The target is [ribosomal protein bS18]-alanine N-acetyltransferase from Ignatzschineria: MDIQTLLTLEEATLDDLDTILEIEARAYPVPWSREQMIDVFNQKVIRMKLLMNGELIGYAFVSIILDEGHLLHITVDPIHHGKRLGRYLLEHVLQLGDSHQLATIFLEVREGNTPARALYDRIGFNQVGVRKGYYPCKINGREDAIVMAYTVPSDTFNFQL

The starting design was a minibinder of 63 residues: SNIRKTAFGGMTMWETLDLAKKFVYIVLEKQSKILSKEELEELKSFLEGRLKKREEMIKEMEQ

Predicted complex (target, then binder):
Amino acid sequence: MDIQTLLTLEEATLDDLDTILEIEARAYPVPWSREQMIDVFNQKVIRMKLLMNGELIGYAFVSIILDEGHLLHITVDPIHHGKRLGRYLLEHVLQLGDSHQLATIFLEVREGNTPARALYDRIGFNQVGVRKGYYPCKINGREDAIVMAYTVPSDTFNFQL
Amino acid sequence: SNIRKTAFGGMTMWETLDLAKKFVYIVLEKQSKILSKEELEELKSFLEGRLKKREEMIKEMEQ
């Protein structure tokens, strides 16, 4: 069975908040707080939820300013890791480039998150900066963020990503 | 945190424009290993055009 035939994408709403927070707590050593999640629902942010067989298993939040997209957060429930669902969700985030006429999509990622950085690089993101101490650590200290950017293709220039 | 005041993770629109300008150089450097000189100049003009348009949009929003 092709797992992707079980997948759908819908808008996330406040009815999804408790489920999102449960996944968030499983996915991150320093999860976003309830207040941070609510802020996303109070802002002009594209909120996507990934459903598998009707069950919410992931989500992504993208802010759009002018012709820039900023991938604020992207998460797949860890109990579903190993199914390429992160790549699937990210590919749909990139489709916002066409539907919202974006030029660039930015993200930040923990310096030590080697698997995510490898995925982002492979799909076409490039490192463009470092934000020192951007991420808190669970115990002590802070971790740098790698800032990455994706150039949205156009009909005039369809250069490879 | 308050994401409604900034364009990108606490940065102003001018700061993200500067980041995008640095990104153009990174893209051009990587593509210079693959593209012909003519193709690279066309890509450069395209990317710089996007930056100029974005700068104009920022200025219009500030009026």
């Amino acid at each position: 069975m092709d797992i992707q035939t079980l997948l759908t994408l819908e808008e996330a709403t406040l009815d999804d908040l408790d489920t999102i927070l449960e996944i968030e707590a499983r996915a991150y050593p320093v999860p976003w707080s309830r207040e941070q999640m609510i802020d996303v629902f109070n802002q002009k942010v594209i909120r996507m939820k990934l459903l598998m067989n009707g069950e919410l298993i992931g989500y992504a939040f993208v802010s759009i300013i002018l012709d820039e997209g900023h991938l604020l957060h992207i998460t797949v429930d860890p109990i579903h890791h190993g199914k390429r669902l992160g790549r699937y969700l990210l590919e749909h985030v990139l489709q916002l480039g066409d539907s919202h006429q974006l030029a660039t999509i930015f993200l930040e990622v923990r310096e030590g998150n080697t698997p995510a950085r490898a995925l982002y690089d492979r799909i076409g993101f490039n490192q463009v900066g470092v934000r020192k101490g951007y991420y808190p650590c669970k115990i002590n200290g802070r971790e740098d963020a790698i800032v990455m950017a994706y150039t949205v293709p156009s009909d005039t220039f369809n250069f490879q990503l | 945190s308050n994401i409604r005041k900034t364009a990108f993770g606490g940065m102003t629109m001018w700061e993200t424009l500067d980041l995008a300008k640095k990104f153009v150089y990174i893209v051009l450097e990587k593509q210079s290993k693959i593209l012909s000189k003519e193709e690279l100049e066309e890509l450069k003009s395209f990317l710089e055009g996007r930056l100029k348009k974005r700068e104009e949009m920022i200025k219009e929003m500030e009026q």

The binder laid two helices and a leading loop across the target's strands and neighboring loops. Helix 1 covered a strand surface that included target T104, F106, N126 and V128. Helix 2 ran from target F157 and F159 to target L66, D67 and E68. All structures and outcomes here were computed, and experiments might tell a different story. Each variant was compared with the baseline, the best design up to that point.

## Variant 1: E42->K and F46->Y

In helix 2, binder E42 and F46 both rested against target F157, and F46 also met target S154. With a reversed charge at one position and an added hydroxyl at the other, the variant scored below the baseline. It had no reliable pose, so disruption around target F157 was only a possible cause.

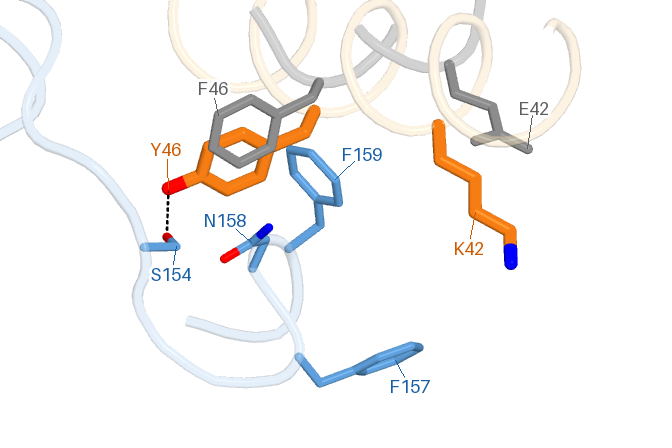
F46->Y and E42->K near target S154, F157 and F159, with old side chains gray, new ones orange and target residues blue. In every panel, a dashed line is a polar contact in that particular model; some don't hold up in repeat predictions, and the text doesn't count them.

## Variant 2: F23->Y and F46->H

Binder F23, in helix 1, lay across target T104, N126, V128 and A149 through T151, while binder F46 met target S154 and F157. Predicted binding weakened. The new contacts were uncertain, and either of the more polar rings could have been responsible.

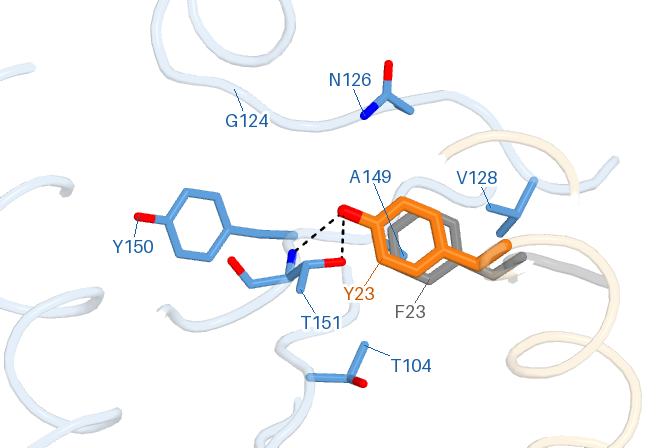
F23->Y among target T104, N126, V128 and T151.

## Variant 3: M11->Y and M57->Y

Binder M11, in the leading loop, touched target R131, and binder M57, in helix 2, touched target L66. The pair of tyrosines scored below the baseline. No dependable pose emerged, though rigid rings may have fitted less easily than flexible methionines.

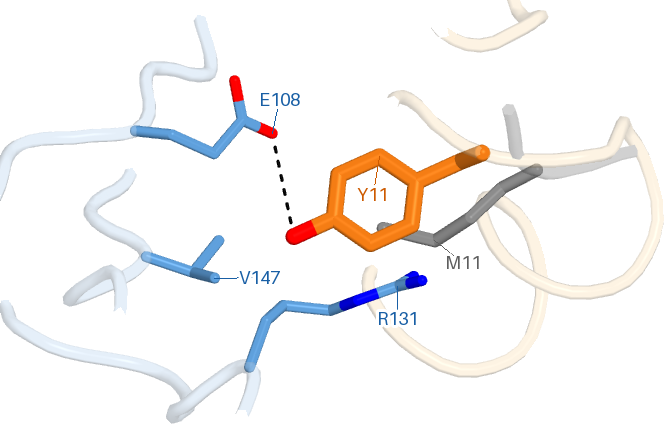
M11->Y beside target E108, R131 and V147.

## Variant 4: F8->L and A20->Y

The binder's loop residue F8 sat against target H70, F106, E108 and V147, while A20 in helix 1 only grazed target F106. This variant was predicted to bind more weakly. Its placement was unresolved, but crowding by the much larger side chain at position 20 was one possibility.

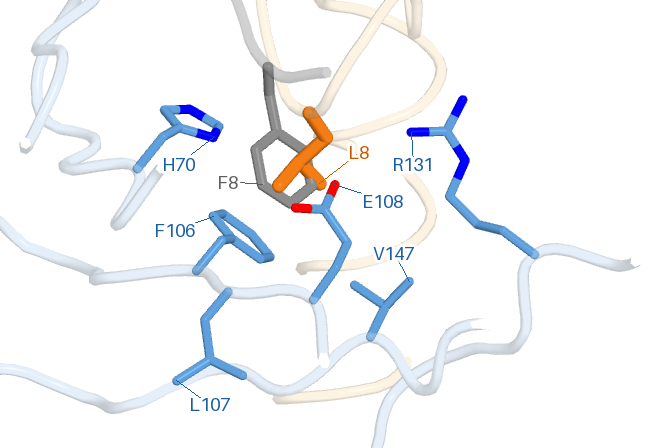
F8->L near target H70, F106, E108 and V147.

## Variant 5: A20->I and M61->F

Binder A20 lay at the edge of target F106, and binder M61, late in helix 2, leaned on target L66. The variant scored about level with the baseline and was set aside. In a shifted pose, I20 reached target E68, T104 and F106, and binder E39 met target F159, but F61 hardly reached target L66. Gains and losses may have canceled.

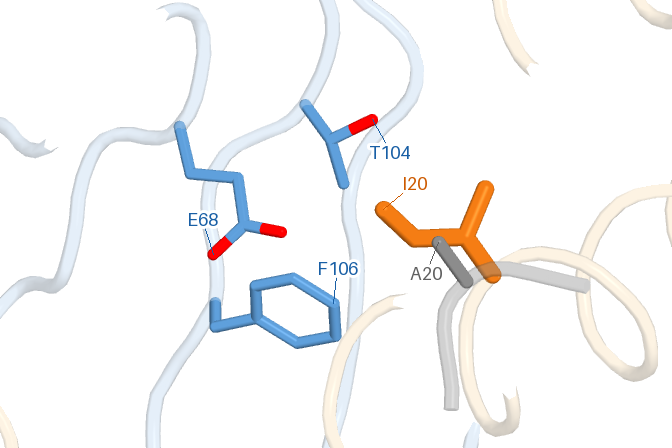
A20->I beside target E68, T104 and F106.

## Variant 6: I3->D and I58->L

Binder I3, in the leading loop, contacted target Q43, and I58 in helix 2 contacted target L66. Predicted binding was essentially unchanged, and the baseline stood. D3 made no lasting contact, while L58 stayed against target L66, suggesting that the contact with target Q43 contributed little.

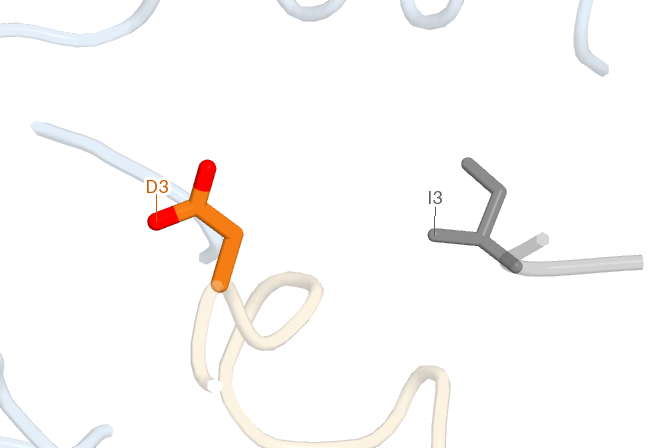
I3->D, with the old binder laid onto the new pose and no target residue near enough to draw.

## Variant 7: K30->Q and R54->N

Binder K30, in helix 1, hydrogen-bonded to target N126. In helix 2, R54 formed salt bridges with target D67 and E68 and a hydrogen bond to target T104. The variant scored far below the baseline and lacked a trustworthy pose. A short, neutral asparagine probably could not replace arginine at the acidic pair, though the lysine edit may also have mattered.

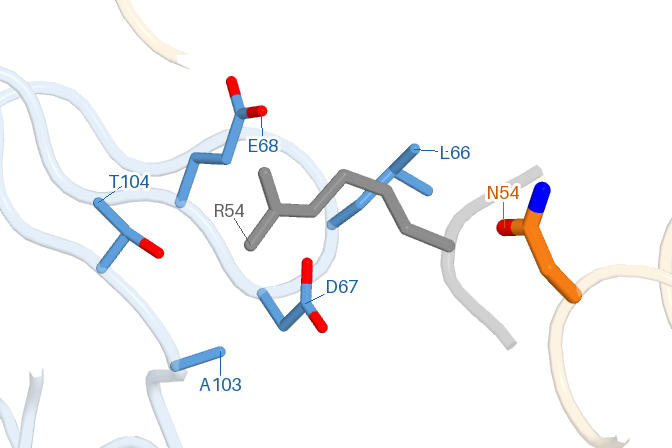
R54->N near target D67, E68 and T104, with the variant laid onto the earlier design's pose.

## Variant 8: L19->V and E42->V

Binder L19, in helix 1, rested on target F106 and V128, and binder E42 on target F157. Binding was predicted to be weaker, with no clear pose. Valine has less reach than either residue and is less favorable in helices, so either edit could have contributed.

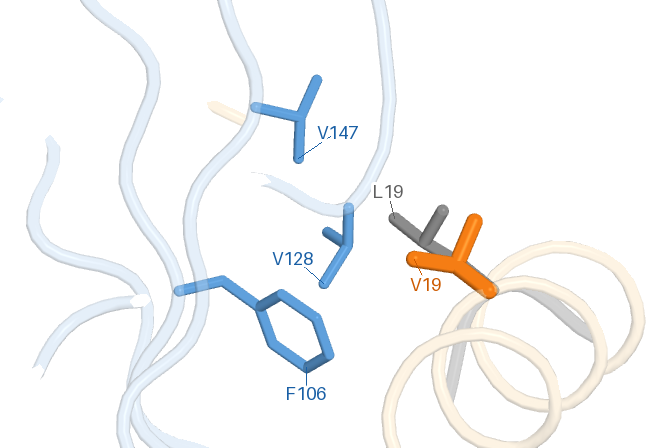
L19->V beside target F106, V128 and V147.

## Variant 9: F8->A and F46->N

These edits removed two binder rings, one lying by target H70 and F106, the other by target S154 and F157. The result scored below the baseline. Lost nonpolar packing was a plausible cause, but with no settled pose and two simultaneous edits, neither site could be singled out.

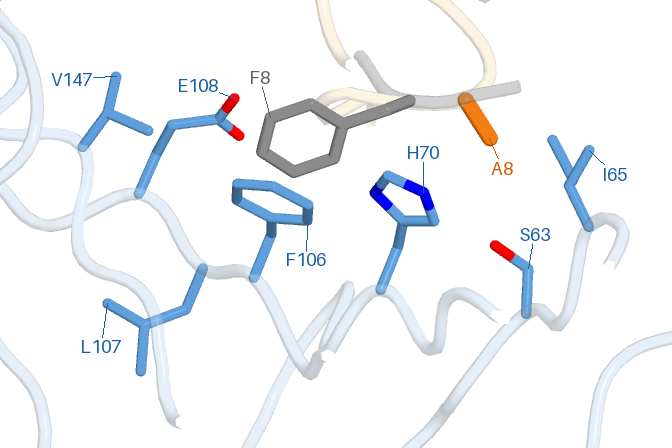
F8->A near target H70, F106, E108 and V147.

## Variant 10: R4->E and R54->S

Binder R4, in the leading loop, had no stable partner, whereas binder R54 bridged target D67 and E68. The variant was predicted to bind more weakly. Its contacts could not be assigned, but serine cannot form salt bridges, which again pointed to position 54.

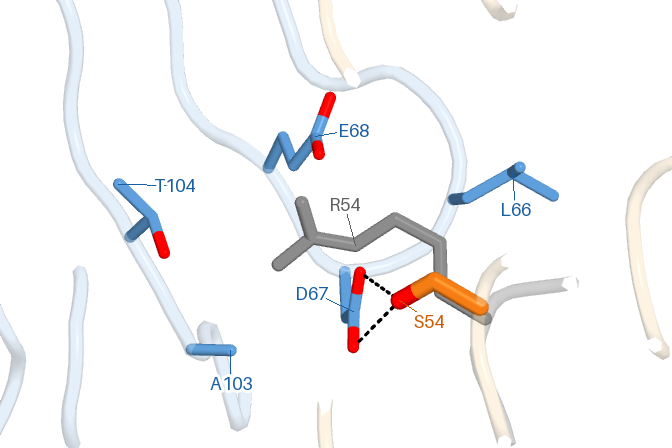
R54->S near target D67, E68 and T104.

## Variant 11: T16->V and R54->L

Binder T16, in helix 1, hydrogen-bonded to target E68, which also paired with binder R54. Making both nonpolar left the variant scoring far below the baseline. Although no pose was convincing, the edits plausibly deprived the target's acidic patch of its polar partners.

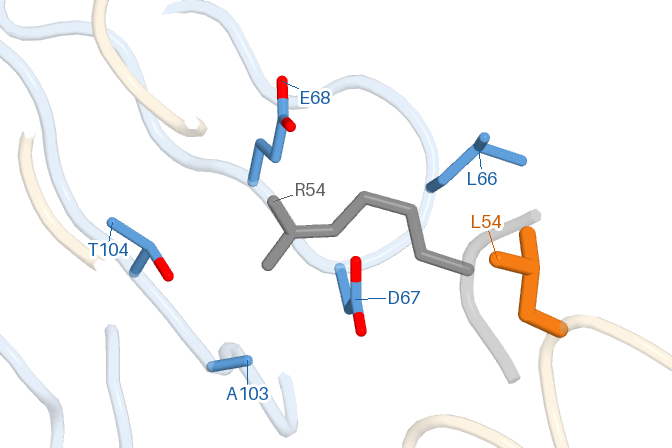
R54->L near target D67, E68 and T104, with the variant laid onto the earlier design's pose.

## Variant 12: F46->E and I58->F

Along helix 2, binder F46 met target S154 and F157, and binder I58 met target L66. Weaker binding was predicted, and the pose was uncertain. Every variant that replaced F46 had lost ground, suggesting that its nonpolar ring suited target F157, although each carried a second edit.

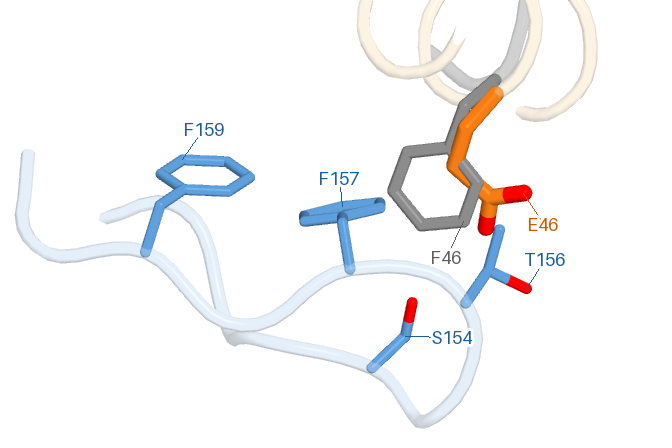
F46->E beside target S154, F157 and F159.

## Variant 13: F8->Q and L17->Y

Binder F8 lay against target H70, F106, E108 and V147, while L17 in helix 1 brushed target E68. This variant scored above the baseline, and both edits were carried forward. Q8 now touched target Y134, Y17 still only skimmed target E68, and binder T16 gained packing against target F106. A polar glutamine may have suited this loop, but the contacts did not reveal which edit helped.

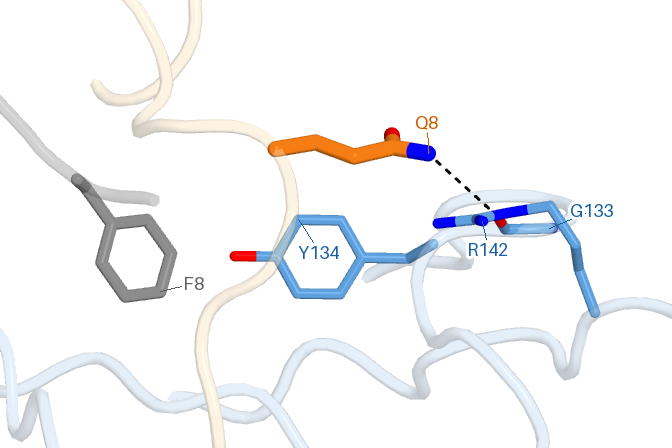
F8->Q near target G133, Y134 and R142, with the old binder laid onto the new pose.

## Variant 14: T6->N and Q31->M

In the new baseline, binder loop residue T6 had no persistent contact. Binder Q31 hydrogen-bonded to the backbone of target Q160 and leaned on target L161. The variant was predicted to bind far more weakly. N6 found no partner, and M31 kept the packing but not the hydrogen bond. Binder I26 also lost target V128, and binder L43 lost target L161. The glutamine's bond may have helped hold this region together.

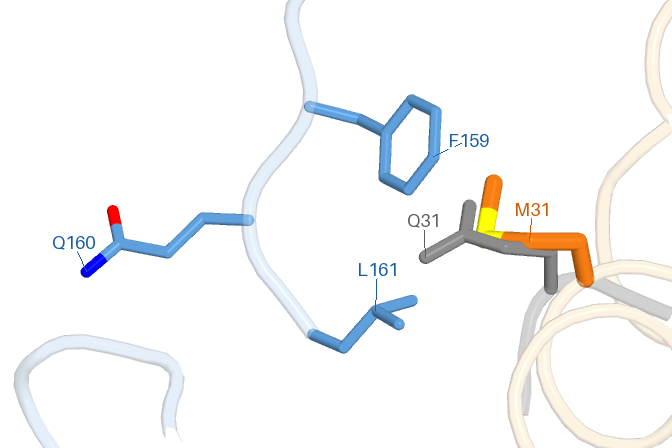
Q31->M beside target F159, Q160 and L161.

## Variant 15: T6->N and F23->N

Binder T6 was unengaged, while binder F23 covered the target strands around N126, V128, A149 and T151. The variant scored far above the baseline and replaced it, carrying both edits forward.

In a shifted pose, N23 hydrogen-bonded to target N126, T151 and the backbone of A149, while packing against target V128 and A149. N6 merely brushed target Y134. Binder M13, I26 and Q31 lost their packing against target L66, V128 and L161, respectively. The small amide probably satisfied polar groups that phenylalanine could only cover. That made position 23 the likelier source of the gain, although neither edit was tested alone.

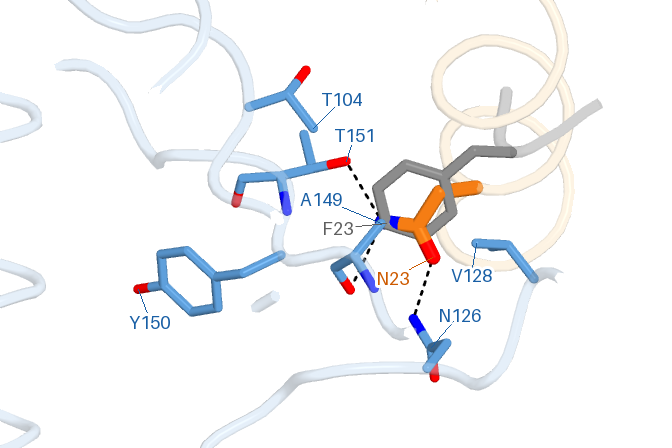
F23->N among target N126, V128, A149 and T151.

## Variant 16: R4->L and L43->W

Binder R4 had no regular contact, and L43 in helix 2 touched target F157. The variant scored on a par with the baseline, which was retained. L4 stayed free and W43 reached target P153 as well as F157, but binder M57 lost target D67. The extra bulk apparently offered no net benefit.

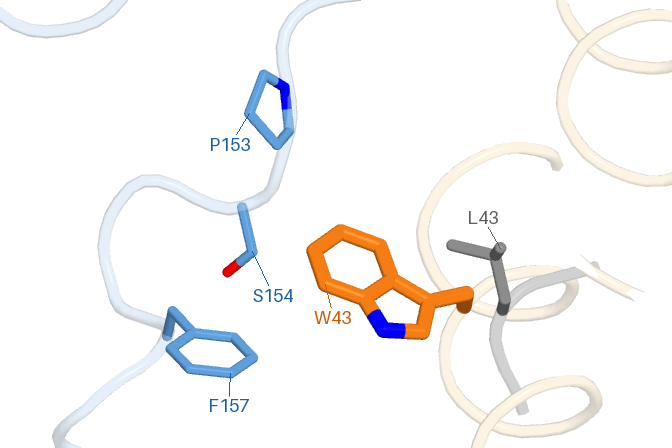
L43->W beside target P153, S154 and F157.

## Variant 17: L35->Y and L43->K

Binder L35, in the loop between the helices, rested on target F159, and binder L43 on target F157. Predicted binding hardly changed, and neither edit was kept. The pose moved and Y35 held no contact, but K43 lay along target F157 and F159 and hydrogen-bonded to the backbone of target N158, perhaps making up the loss.

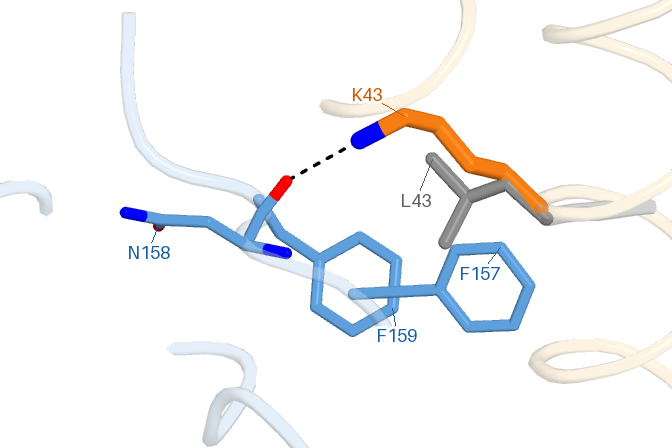
L43->K beside target F157, N158 and F159.

## Variant 18: E39->V and M57->R

In helix 2, binder E39 contacted target F159, and binder M57 contacted target L66 and D67. The variant scored about the same, leaving the baseline in place. With the pose shifted, V39 grazed target F157, R57 retained target L66, and binder V27 gained target L161. The arginine formed no salt bridge, suggesting that charge near the acidic patch also needed suitable geometry.

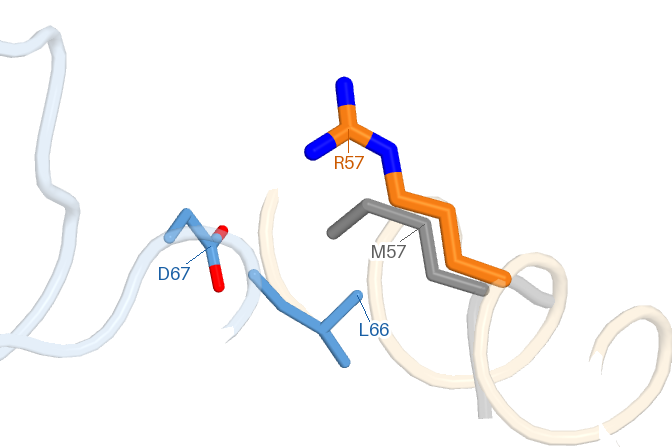
M57->R beside target L66 and D67.

## The resulting design and the target's preferences

The best design was variant 15, which combined T6->N, F8->Q, L17->Y and F23->N. It had a confidently modelled interface and was predicted to bind far more tightly than the start.

Its sequence was: SNIRKNAQGGMTMWETYDLAKKNVYIVLEKQSKILSKEELEELKSFLEGRLKKREEMIKEMEQ

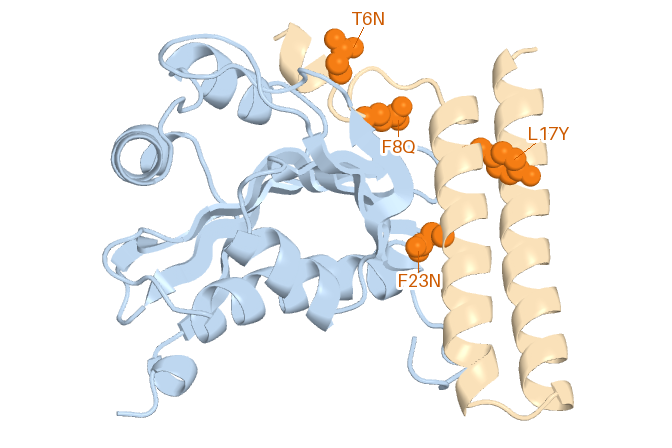
The whole final complex, with the target pale blue, the binder pale orange and side chains that differ from the start as orange spheres.

On the target's strands, the predictions favored hydrogen bonds set among nonpolar contacts. Binder N23 offered a small amide to target N126, T151 and the A149 backbone, while binder L19 covered target F106 and V128. Binder K30 and Q31 added hydrogen bonds to target N126 and the Q160 backbone. At target D67 and E68, the predictions favored a long, positive side chain at binder position 54, supported by the hydroxyl of binder T16. Against target F157, they favored phenylalanine at binder position 46.

Binder position 8 accepted glutamine, and position 43 tolerated quite different large side chains. Because edits came in pairs, these preferences remained inferences. The predictions argued most against removing the binder's charge at 54, making 16 or 31 nonpolar, or putting a more polar residue at 46.